How does a binder grip a nonpolar patch surrounded by charges of both signs? This site on a bacterial DUF1330 domain-containing protein poses that problem: valine, leucine, proline and tyrosine lie among acidic and basic side chains that are costly to take out of water.

Target: MAKGYWIVRVDVLDPEAYKAYAAANGAALAKYGARFLVRGGGFEAVAGQARARNVVLEFPSYEIALECWHSELYQEARAKQKGAVESEIIVIEGYDGPQPYISEPSPPANTPASE

The binder has 67 residues, with two helices joined by a loop.

Starting design: GEELTEEDYAEFDEFMDIVLDYLRARARRRSGNPNNNPADVEFTEEDYAYMREMAERALAELRARHQ

This is the structural model for those sequences.
């Protein structure tokens, strides 16, 4: 089953309100099994416009990522940052298909009885 | 006890990252630069003063929890 993700690009306009939101969102994130893969890390804007803070959260599935976003628990936390950010956020399905340039060895189809 | 824990320092560091992100966005608007590339950001004396104030307030709040 593919994972689910939140991809968040944000400019913080009020750091104290954003801190209050971040302190409050932990209950929802924990309930839905979220894991931070990226949390405000250093970056280089290599093309196009960038926002100053970027977050990637991983969830056990796309459905769970959506359930967390739409939950009352998360939305109550999110209300604390009203007016304190400018952001673009997507909830998106992960990809479990083949990777470029990776050759996986096939198991031997008929392993000799050398066991 | 009244000493800050590892968890308290981690909370402080995260808040200061948020403050830095705020200051970078503010500096970008001041400079007219559409990129928030960390190498292009210049902070003013007022930015550093704000950073110090936020750090002092955050540490004071954390210490108050241990009273």
């Amino acid at each position: 089953m593919a994972k689910g993700y939140w991809i968040v690009r944000v400019d913080v306009l009020d750091p104290e309100a954003y801190k209050a939101y971040a302190a409050a969102n932990g209950a929802a994130l924990a309930k839905y099994g979220a894991r931070f893969l990226v949390r405000g890390g250093g970056f280089e804007a290599v093309a196009g416009q960038a926002r100053a803070r970027n977050v990637v959260l991983e969830f056990p599935s796309y459905e769970i990522a959506l359930e967390c976003w739409h939950s009352e628990l998360y939305q109550e936390a999110r209300a604390k940052q009203k007016g304190a950010v400018e952001s673009e956020i997507i909830v998106i399905e992960g990809y479990d298909g083949p990777q470029p340039y990776i050759s996986e060895p096939s198991p031997p189809a008929n392993t000799p009885a050398s066991e | 006890g009244e000493e800050l824990t590892e968890e308290d320092y981690a909370e402080f560091d995260e808040f200061m990252d948020i403050v830095l992100d705020y200051l970078r966005a503010r500096a970008r608007r001041r400079s007219g630069n559409p990129n928030n590339n960390p190498a292009d950001v210049e902070f003013t004396e007022e930015d550093y003063a704000y950073m110090r104030e936020m750090a002092e307030r955050a540490l004071a709040e954390l210490r108050a929890r241990h009273q």

Every structure and binding outcome here is computed, not measured. Mutations are always in the binder, and three-letter residue names belong to the target unless marked otherwise. Each variant is built on the running best, initially the starting design.

Alanine 25, in the first helix, rests against Asp11. Claim: changing alanine 25 to valine makes a better binder. Agree or disagree?

Prediction: Agree, it is modelled to bind better and becomes the running best. Valine still meets Asp11, perhaps filling the space more fully, and binder Asn37 gains contact with Ala45.

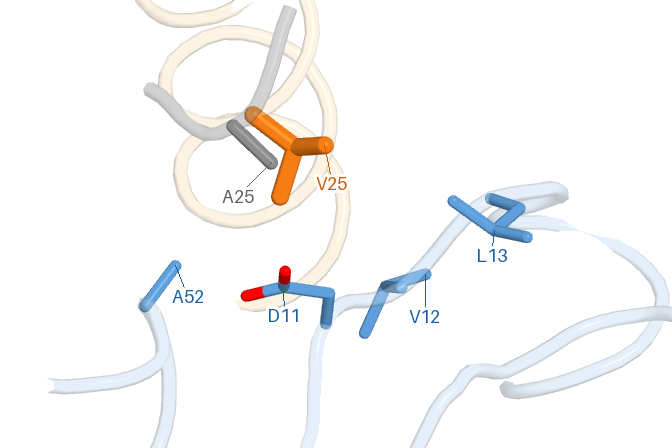
Alanine 25 to valine near Asp11 and Leu13, with the old side chain gray, the new one orange and target residues blue. In every panel, a dashed line is a polar contact in that particular model; the discussion ignores those that don't recur across predictions.

Tyrosine 22 lies across Val12, Leu13 and Pro15, while asparagine 36 grazes Phe43 and glutamate 61 grazes Lys19. Does changing tyrosine 22 to tryptophan, asparagine 36 to leucine and glutamate 61 to tyrosine improve affinity?

Prediction: No, poorer affinity is expected. Tryptophan adds a hydrogen bond to Leu13's backbone, but the other two find no steady partner, and binder Asn37 leaves Ala45. Any of the three could be responsible.

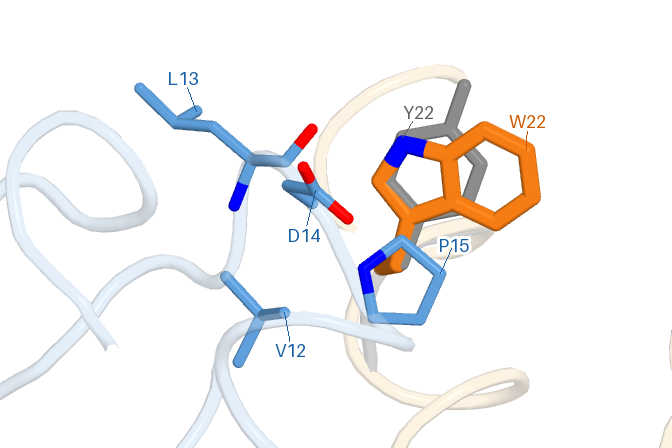
Tyrosine 22 to tryptophan beside Val12, Leu13 and Pro15.

Glutamate 14, in the first helix, forms salt bridges with Arg39 and Arg53. Would glutamate 14 to aspartate disrupt binding?

Prediction: No, modelled binding looks undisturbed, and the running best stands. The shorter acid hardly reaches Arg39, suggesting those bridges contribute little here.

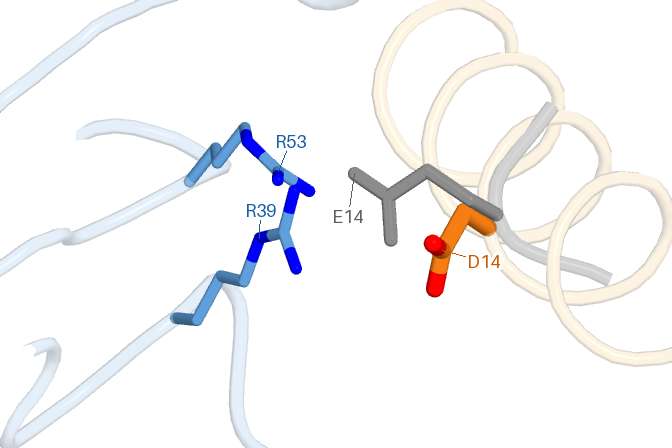
Glutamate 14 to aspartate, with Arg39 and Arg53.

Aspartate 21, further along that helix, pairs with Arg53. Claim: the aspartate 21 to glutamate variant beats the running best. Agree or disagree?

Prediction: Disagree; it computes as about equal and is set aside. Glutamate keeps the salt bridge and reaches Ala52, while binder Tyr22 loses Val12, possibly an even trade.

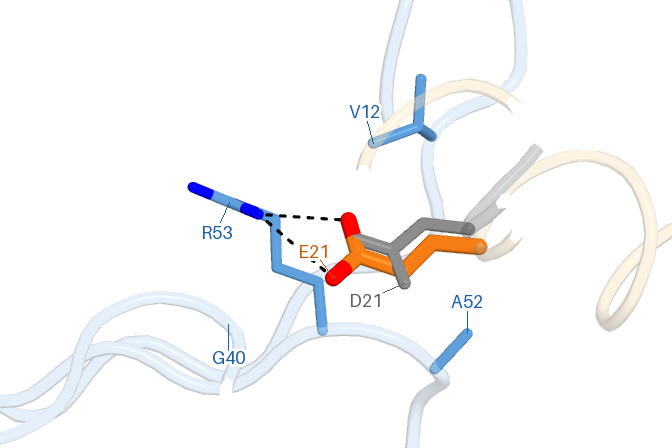
Aspartate 21 to glutamate near Val12, Ala52 and Arg53.

Take that aspartate facing Arg53 again, and the loop asparagine brushing Phe43. Does changing aspartate 21 to alanine and asparagine 36 to leucine improve affinity?

Prediction: Yes, predicted affinity is better, and both mutations carry forward. Alanine settles against Val12 and Ala52, leucine skims Gln49, and binder Asn37 and Pro38 engage Ala50. A small nonpolar side chain may suit position 21 better than an acid, though neither mutation is tested alone.

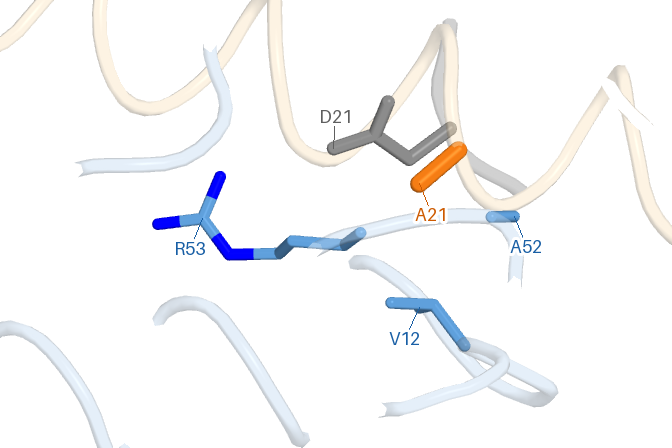
Aspartate 21 to alanine near Val12, Ala52 and Arg53.

Glutamate 14 bridges Arg39 and Arg53, and tyrosine 22 covers Val12, Leu13 and Pro15. Would glutamate 14 to leucine plus tyrosine 22 to tryptophan disrupt binding?

Prediction: Yes, modelled binding weakens. Leucine touches Arg39 but forms neither salt bridge, and tryptophan again bonds to Leu13's backbone. Both tryptophan 22 variants fare worse, so the larger ring is a suspect alongside the lost charge.

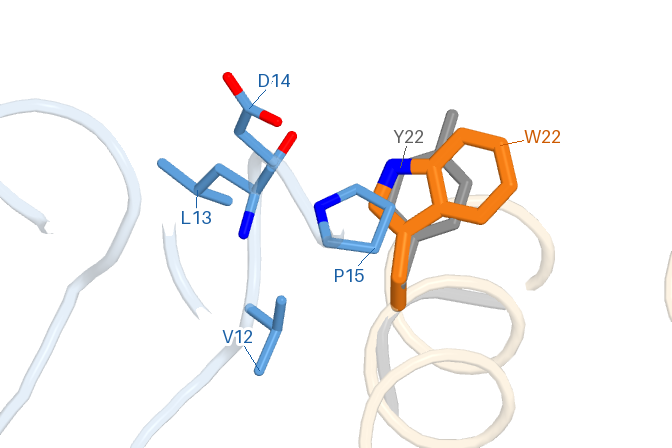
Tyrosine 22 to tryptophan, with Val12, Leu13, Asp14 and Pro15.

Aspartate 17 lightly touches Arg39, Gly40 and Arg53, and tyrosine 22 covers the nonpolar patch. Asparagine 37 meets Ala45 and hydrogen-bonds to the backbone of Gly48 and Ala50. Claim: aspartate 17 to methionine, tyrosine 22 to leucine and asparagine 37 to aspartate together make a better binder. Agree or disagree?

Prediction: Disagree; it is expected to bind far worse. Methionine meets Gly40, leucine misses Val12, and the new aspartate sits near Glu44. Repulsion there may displace the loop, since binder Pro38 loses Ala50, Arg51 and Ala52.

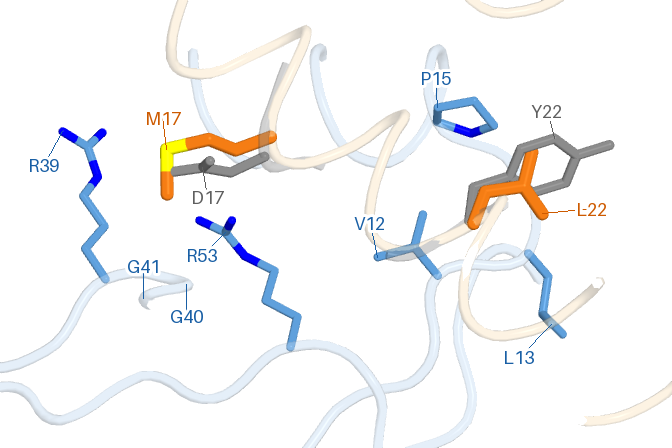
Tyrosine 22 to leucine and aspartate 17 to methionine, with Leu13, Pro15 and Gly40.

Valine 25 touches Asp11, asparagine 37 holds the target's backbone, and tyrosine 50 grazes Pro15. Does changing valine 25 to histidine, asparagine 37 to leucine and tyrosine 50 to alanine improve affinity?

Prediction: No, computed affinity is far poorer. Histidine hydrogen-bonds to Asp11, but alanine has no steady partner and leucine shifts to Glu44. Binder Pro38 again loses its three contacts, hinting that asparagine 37 positions the loop.

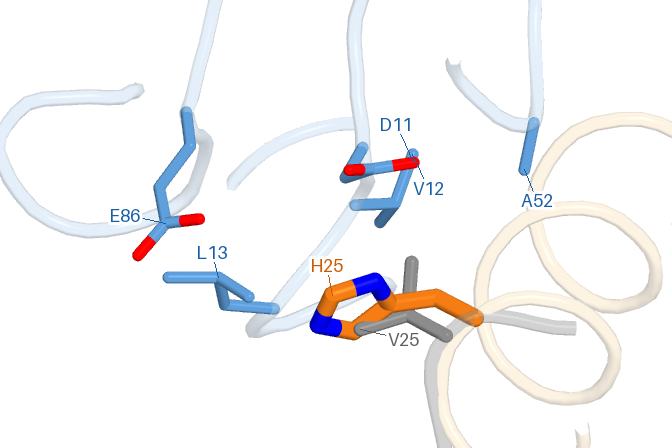
Valine 25 to histidine beside Asp11 and Leu13.

In the loop, proline 38 lies against Ala50, Arg51 and Ala52, and alanine 39 against Phe43; valine 25 still meets Asp11. Would valine 25 to methionine, proline 38 to tryptophan and alanine 39 to tryptophan disrupt binding?

Prediction: Yes, predicted binding suffers. All three keep their partners and the tryptophans add more, yet binder Arg28 loses Asp11 and binder Ala21 loses Val12. The extra bulk may unseat other parts of the interface.

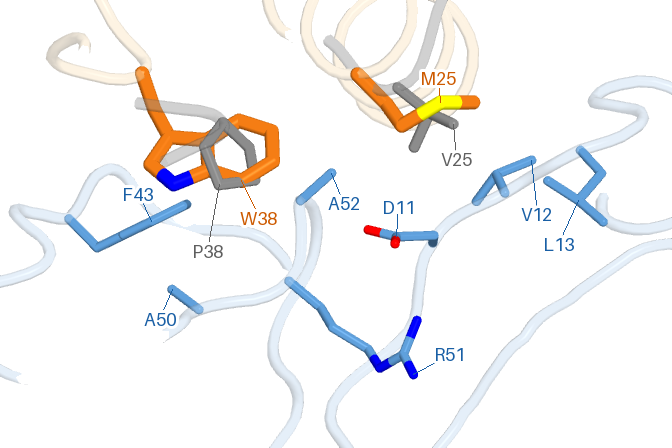
Proline 38 to tryptophan and valine 25 to methionine, with Asp11, Phe43 and Arg51.

Arginine 28 pairs with Asp11, while arginine 29 just reaches Leu13 and Glu86. Claim: arginine 28 to proline with arginine 29 to proline beats the running best. Agree or disagree?

Prediction: Disagree; modelled binding is far worse. Neither proline holds the target, and several loop contacts vanish. Proline lacks the backbone hydrogen a helix needs, so distortion probably compounds the lost salt bridge.

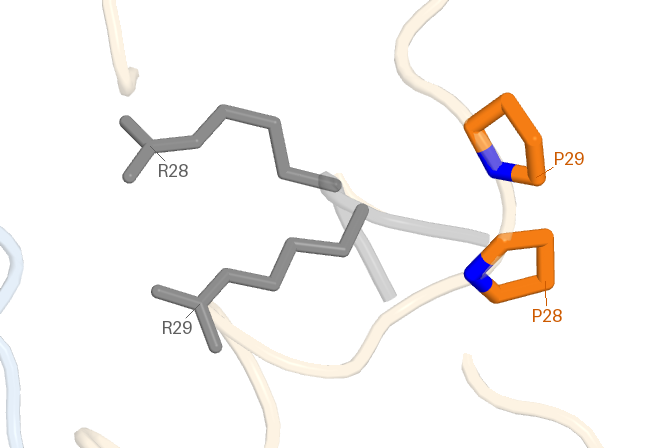
Arginine 28 to proline and arginine 29 to proline, with the old binder laid onto the new pose and no target residue close enough to draw.

Glutamate 14 pairs with Arg39 and Arg53, phenylalanine 15 leans on Lys19, and alanine 58, in the second helix, has no steady partner. Does changing glutamate 14 to aspartate, phenylalanine 15 to tyrosine and alanine 58 to glutamate improve affinity?

Prediction: Yes, better affinity is expected, and all three join the running best. Aspartate keeps both bridges this time, tyrosine hydrogen-bonds to Glu16, and glutamate pairs with Lys19. Binder Asp17 also engages Gly40, Gly41 and Arg53. Better matching of the charged rim is a plausible reason.

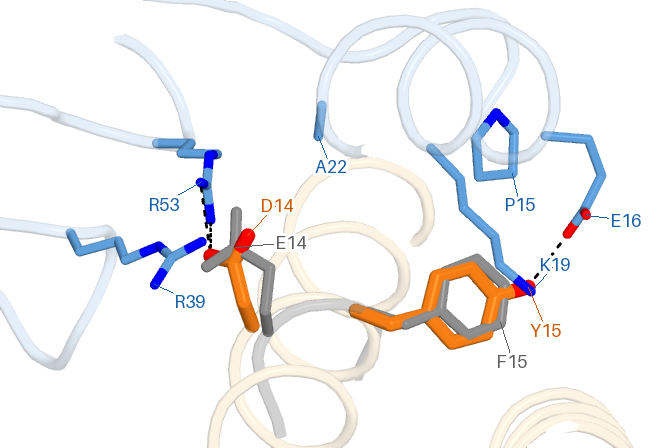
Glutamate 14 to aspartate and phenylalanine 15 to tyrosine, with Glu16, Lys19, Arg39 and Arg53.

Tyrosine 15 now touches both Glu16 and Lys19. Would tyrosine 15 to glutamine disrupt binding?

Prediction: No, computed binding looks undisturbed, and tyrosine stays. Glutamine keeps Lys19 but drops the hydrogen bond to Glu16, which therefore seems dispensable.

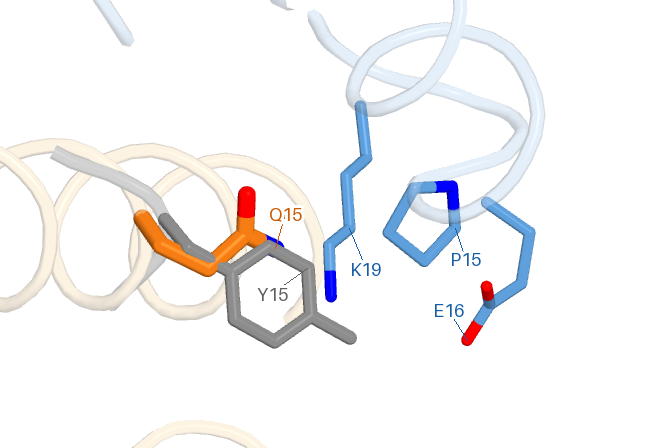
Tyrosine 15 to glutamine near Pro15, Glu16 and Lys19.

Isoleucine 18, in the first helix, nestles among Val12, Pro15, Tyr18 and Arg53; glutamate 61 pairs with Lys19. Claim: isoleucine 18 to glutamate with glutamate 61 to aspartate makes a better binder. Agree or disagree?

Prediction: Disagree; it is predicted to bind far worse. Aspartate retains the Lys19 bridge, while the new glutamate pairs with Arg53 but abandons Val12 and Pro15. A salt bridge apparently cannot repay the lost nonpolar packing.

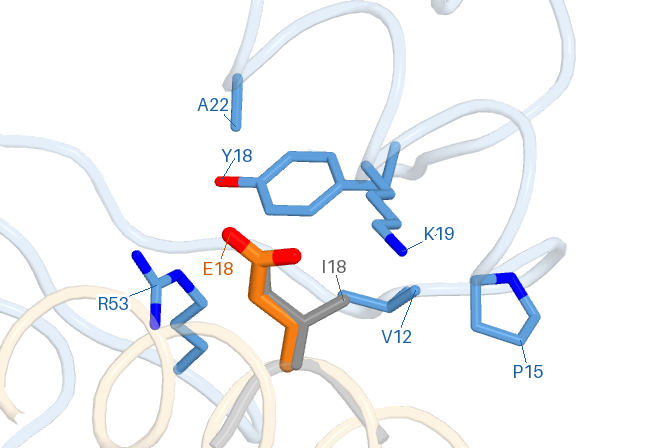
Isoleucine 18 to glutamate among Val12, Pro15, Tyr18 and Arg53.

Isoleucine 18 and tyrosine 22 share the nonpolar patch, and alanine 39 touches Phe43. Does changing isoleucine 18 to tyrosine, tyrosine 22 to histidine and alanine 39 to tyrosine improve affinity?

Prediction: No, modelled affinity is poorer. The ring at position 18 reaches Lys19 and Ala22 but loses Val12, histidine bonds to the backbone of Val12 and Leu13, and tyrosine 39 adds Gly42. Binder Asp14 loses its Arg53 bridge, perhaps because added bulk shifts the helix.

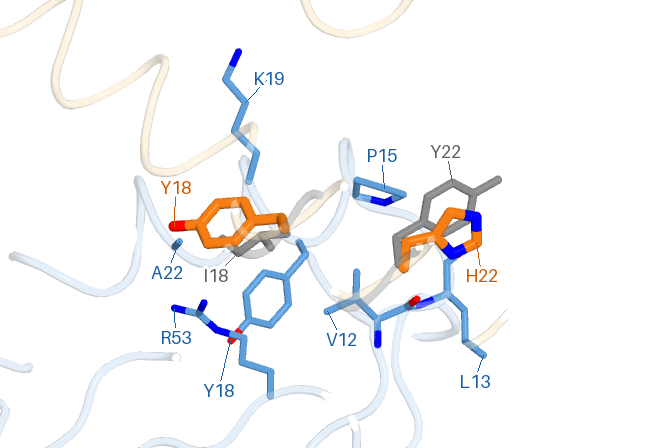
Isoleucine 18 to tyrosine and tyrosine 22 to histidine, with Val12, Leu13, Pro15 and Tyr18.

Asparagine 35, in the loop, only brushes Gln49. Would asparagine 35 to serine disrupt binding?

Prediction: No, expected binding is about the same, and the running best stands. Serine touches Gln49 just as lightly, suggesting a peripheral position.

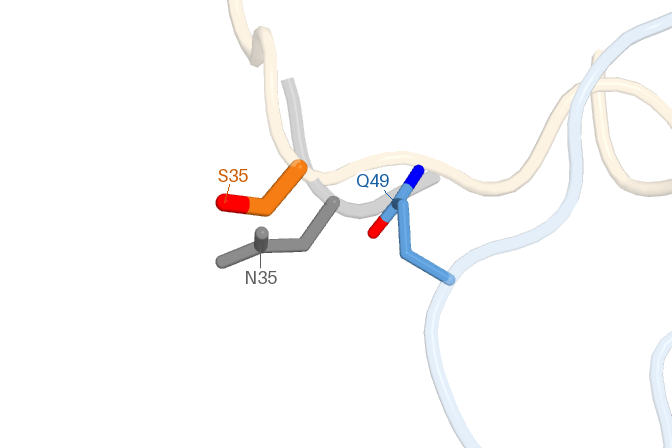
Asparagine 35 to serine beside Gln49.

Tyrosine 15 meets Glu16 and Lys19, aspartate 17 holds Gly40, Gly41 and Arg53, and glutamate 58 pairs with Lys19. Claim: tyrosine 15 to leucine, aspartate 17 to glutamate and glutamate 58 to aspartate together beat the running best. Agree or disagree?

Prediction: Disagree; the variant computes as about equal and is not kept. Positions 15 and 58 retain Lys19, but glutamate 17 only skims the target, and binder Ile18 loses Val12 and Pro15. The contacts do not explain why this costs so little.

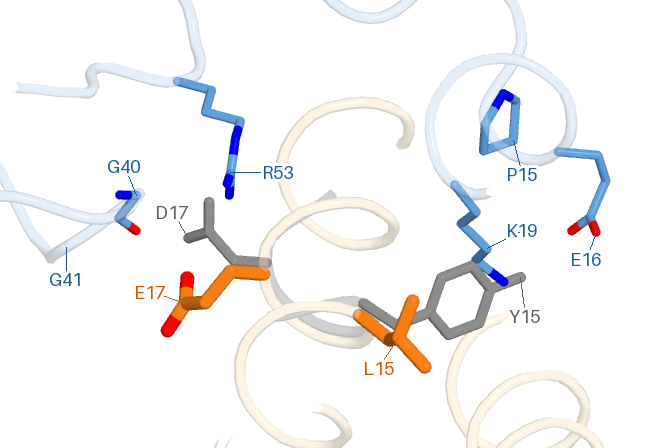
Aspartate 17 to glutamate and tyrosine 15 to leucine, with Lys19, Gly40 and Arg53.

In the running best, isoleucine 18 still sits against Val12, Pro15, Tyr18 and Arg53. Does isoleucine 18 to asparagine improve affinity?

Prediction: No, predicted affinity is far poorer. Asparagine keeps Tyr18 and hydrogen-bonds to Arg53 but loses Val12 and Pro15. As a lone mutation, it argues that this position needs a nonpolar side chain.

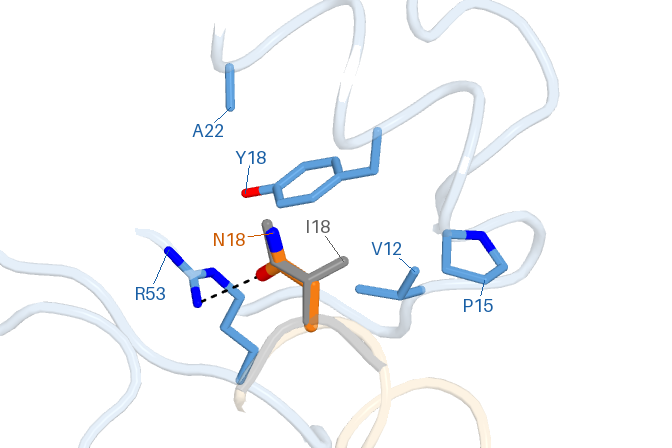
Isoleucine 18 to asparagine among Val12, Pro15, Tyr18 and Arg53.

The overall best combines glutamate 14 to aspartate, phenylalanine 15 to tyrosine, aspartate 21 to alanine, alanine 25 to valine, asparagine 36 to leucine and alanine 58 to glutamate. It is predicted to bind far better than the start, with a confidently modelled interface.

Final design: GEELTEEDYAEFDDYMDIVLAYLRVRARRRSGNPNLNPADVEFTEEDYAYMREMAERELAELRARHQ

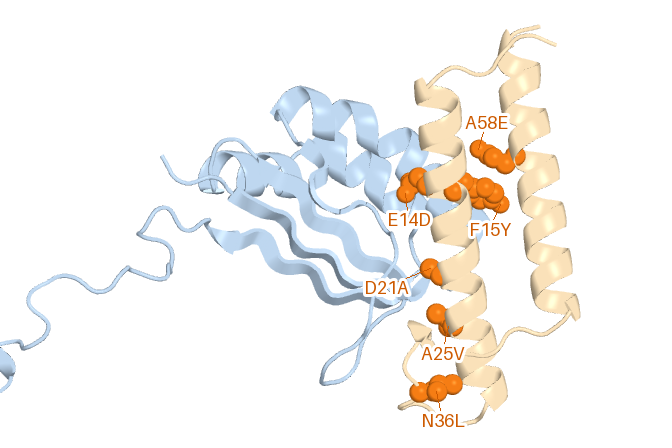
The final complex, with the target pale blue, the binder pale orange and side chains that differ from the start as orange spheres.

So what does this target want? The predictions favor a snug nonpolar face on the binder's first helix: isoleucine 18 above all, against Val12, Pro15 and Tyr18, accompanied by alanine 21, tyrosine 22 and valine 25. Around it they favor complementary charges: acids at 14 and 17 toward Arg39 and Arg53, acids at 58 and 61 toward Lys19, and arginines at 28 and 57 toward Asp11 and Glu16. In the loop they favor keeping asparagine 37 and proline 38, while positions 15 and 35 tolerate the substitutions tried.

They disfavor a polar side chain at 18 and, judging from combined mutations, prolines in the first helix, an acid near Glu44, and larger rings at 18, 22, 38 or 39. Extra contacts at one position are no assurance of better predicted binding when others slip away.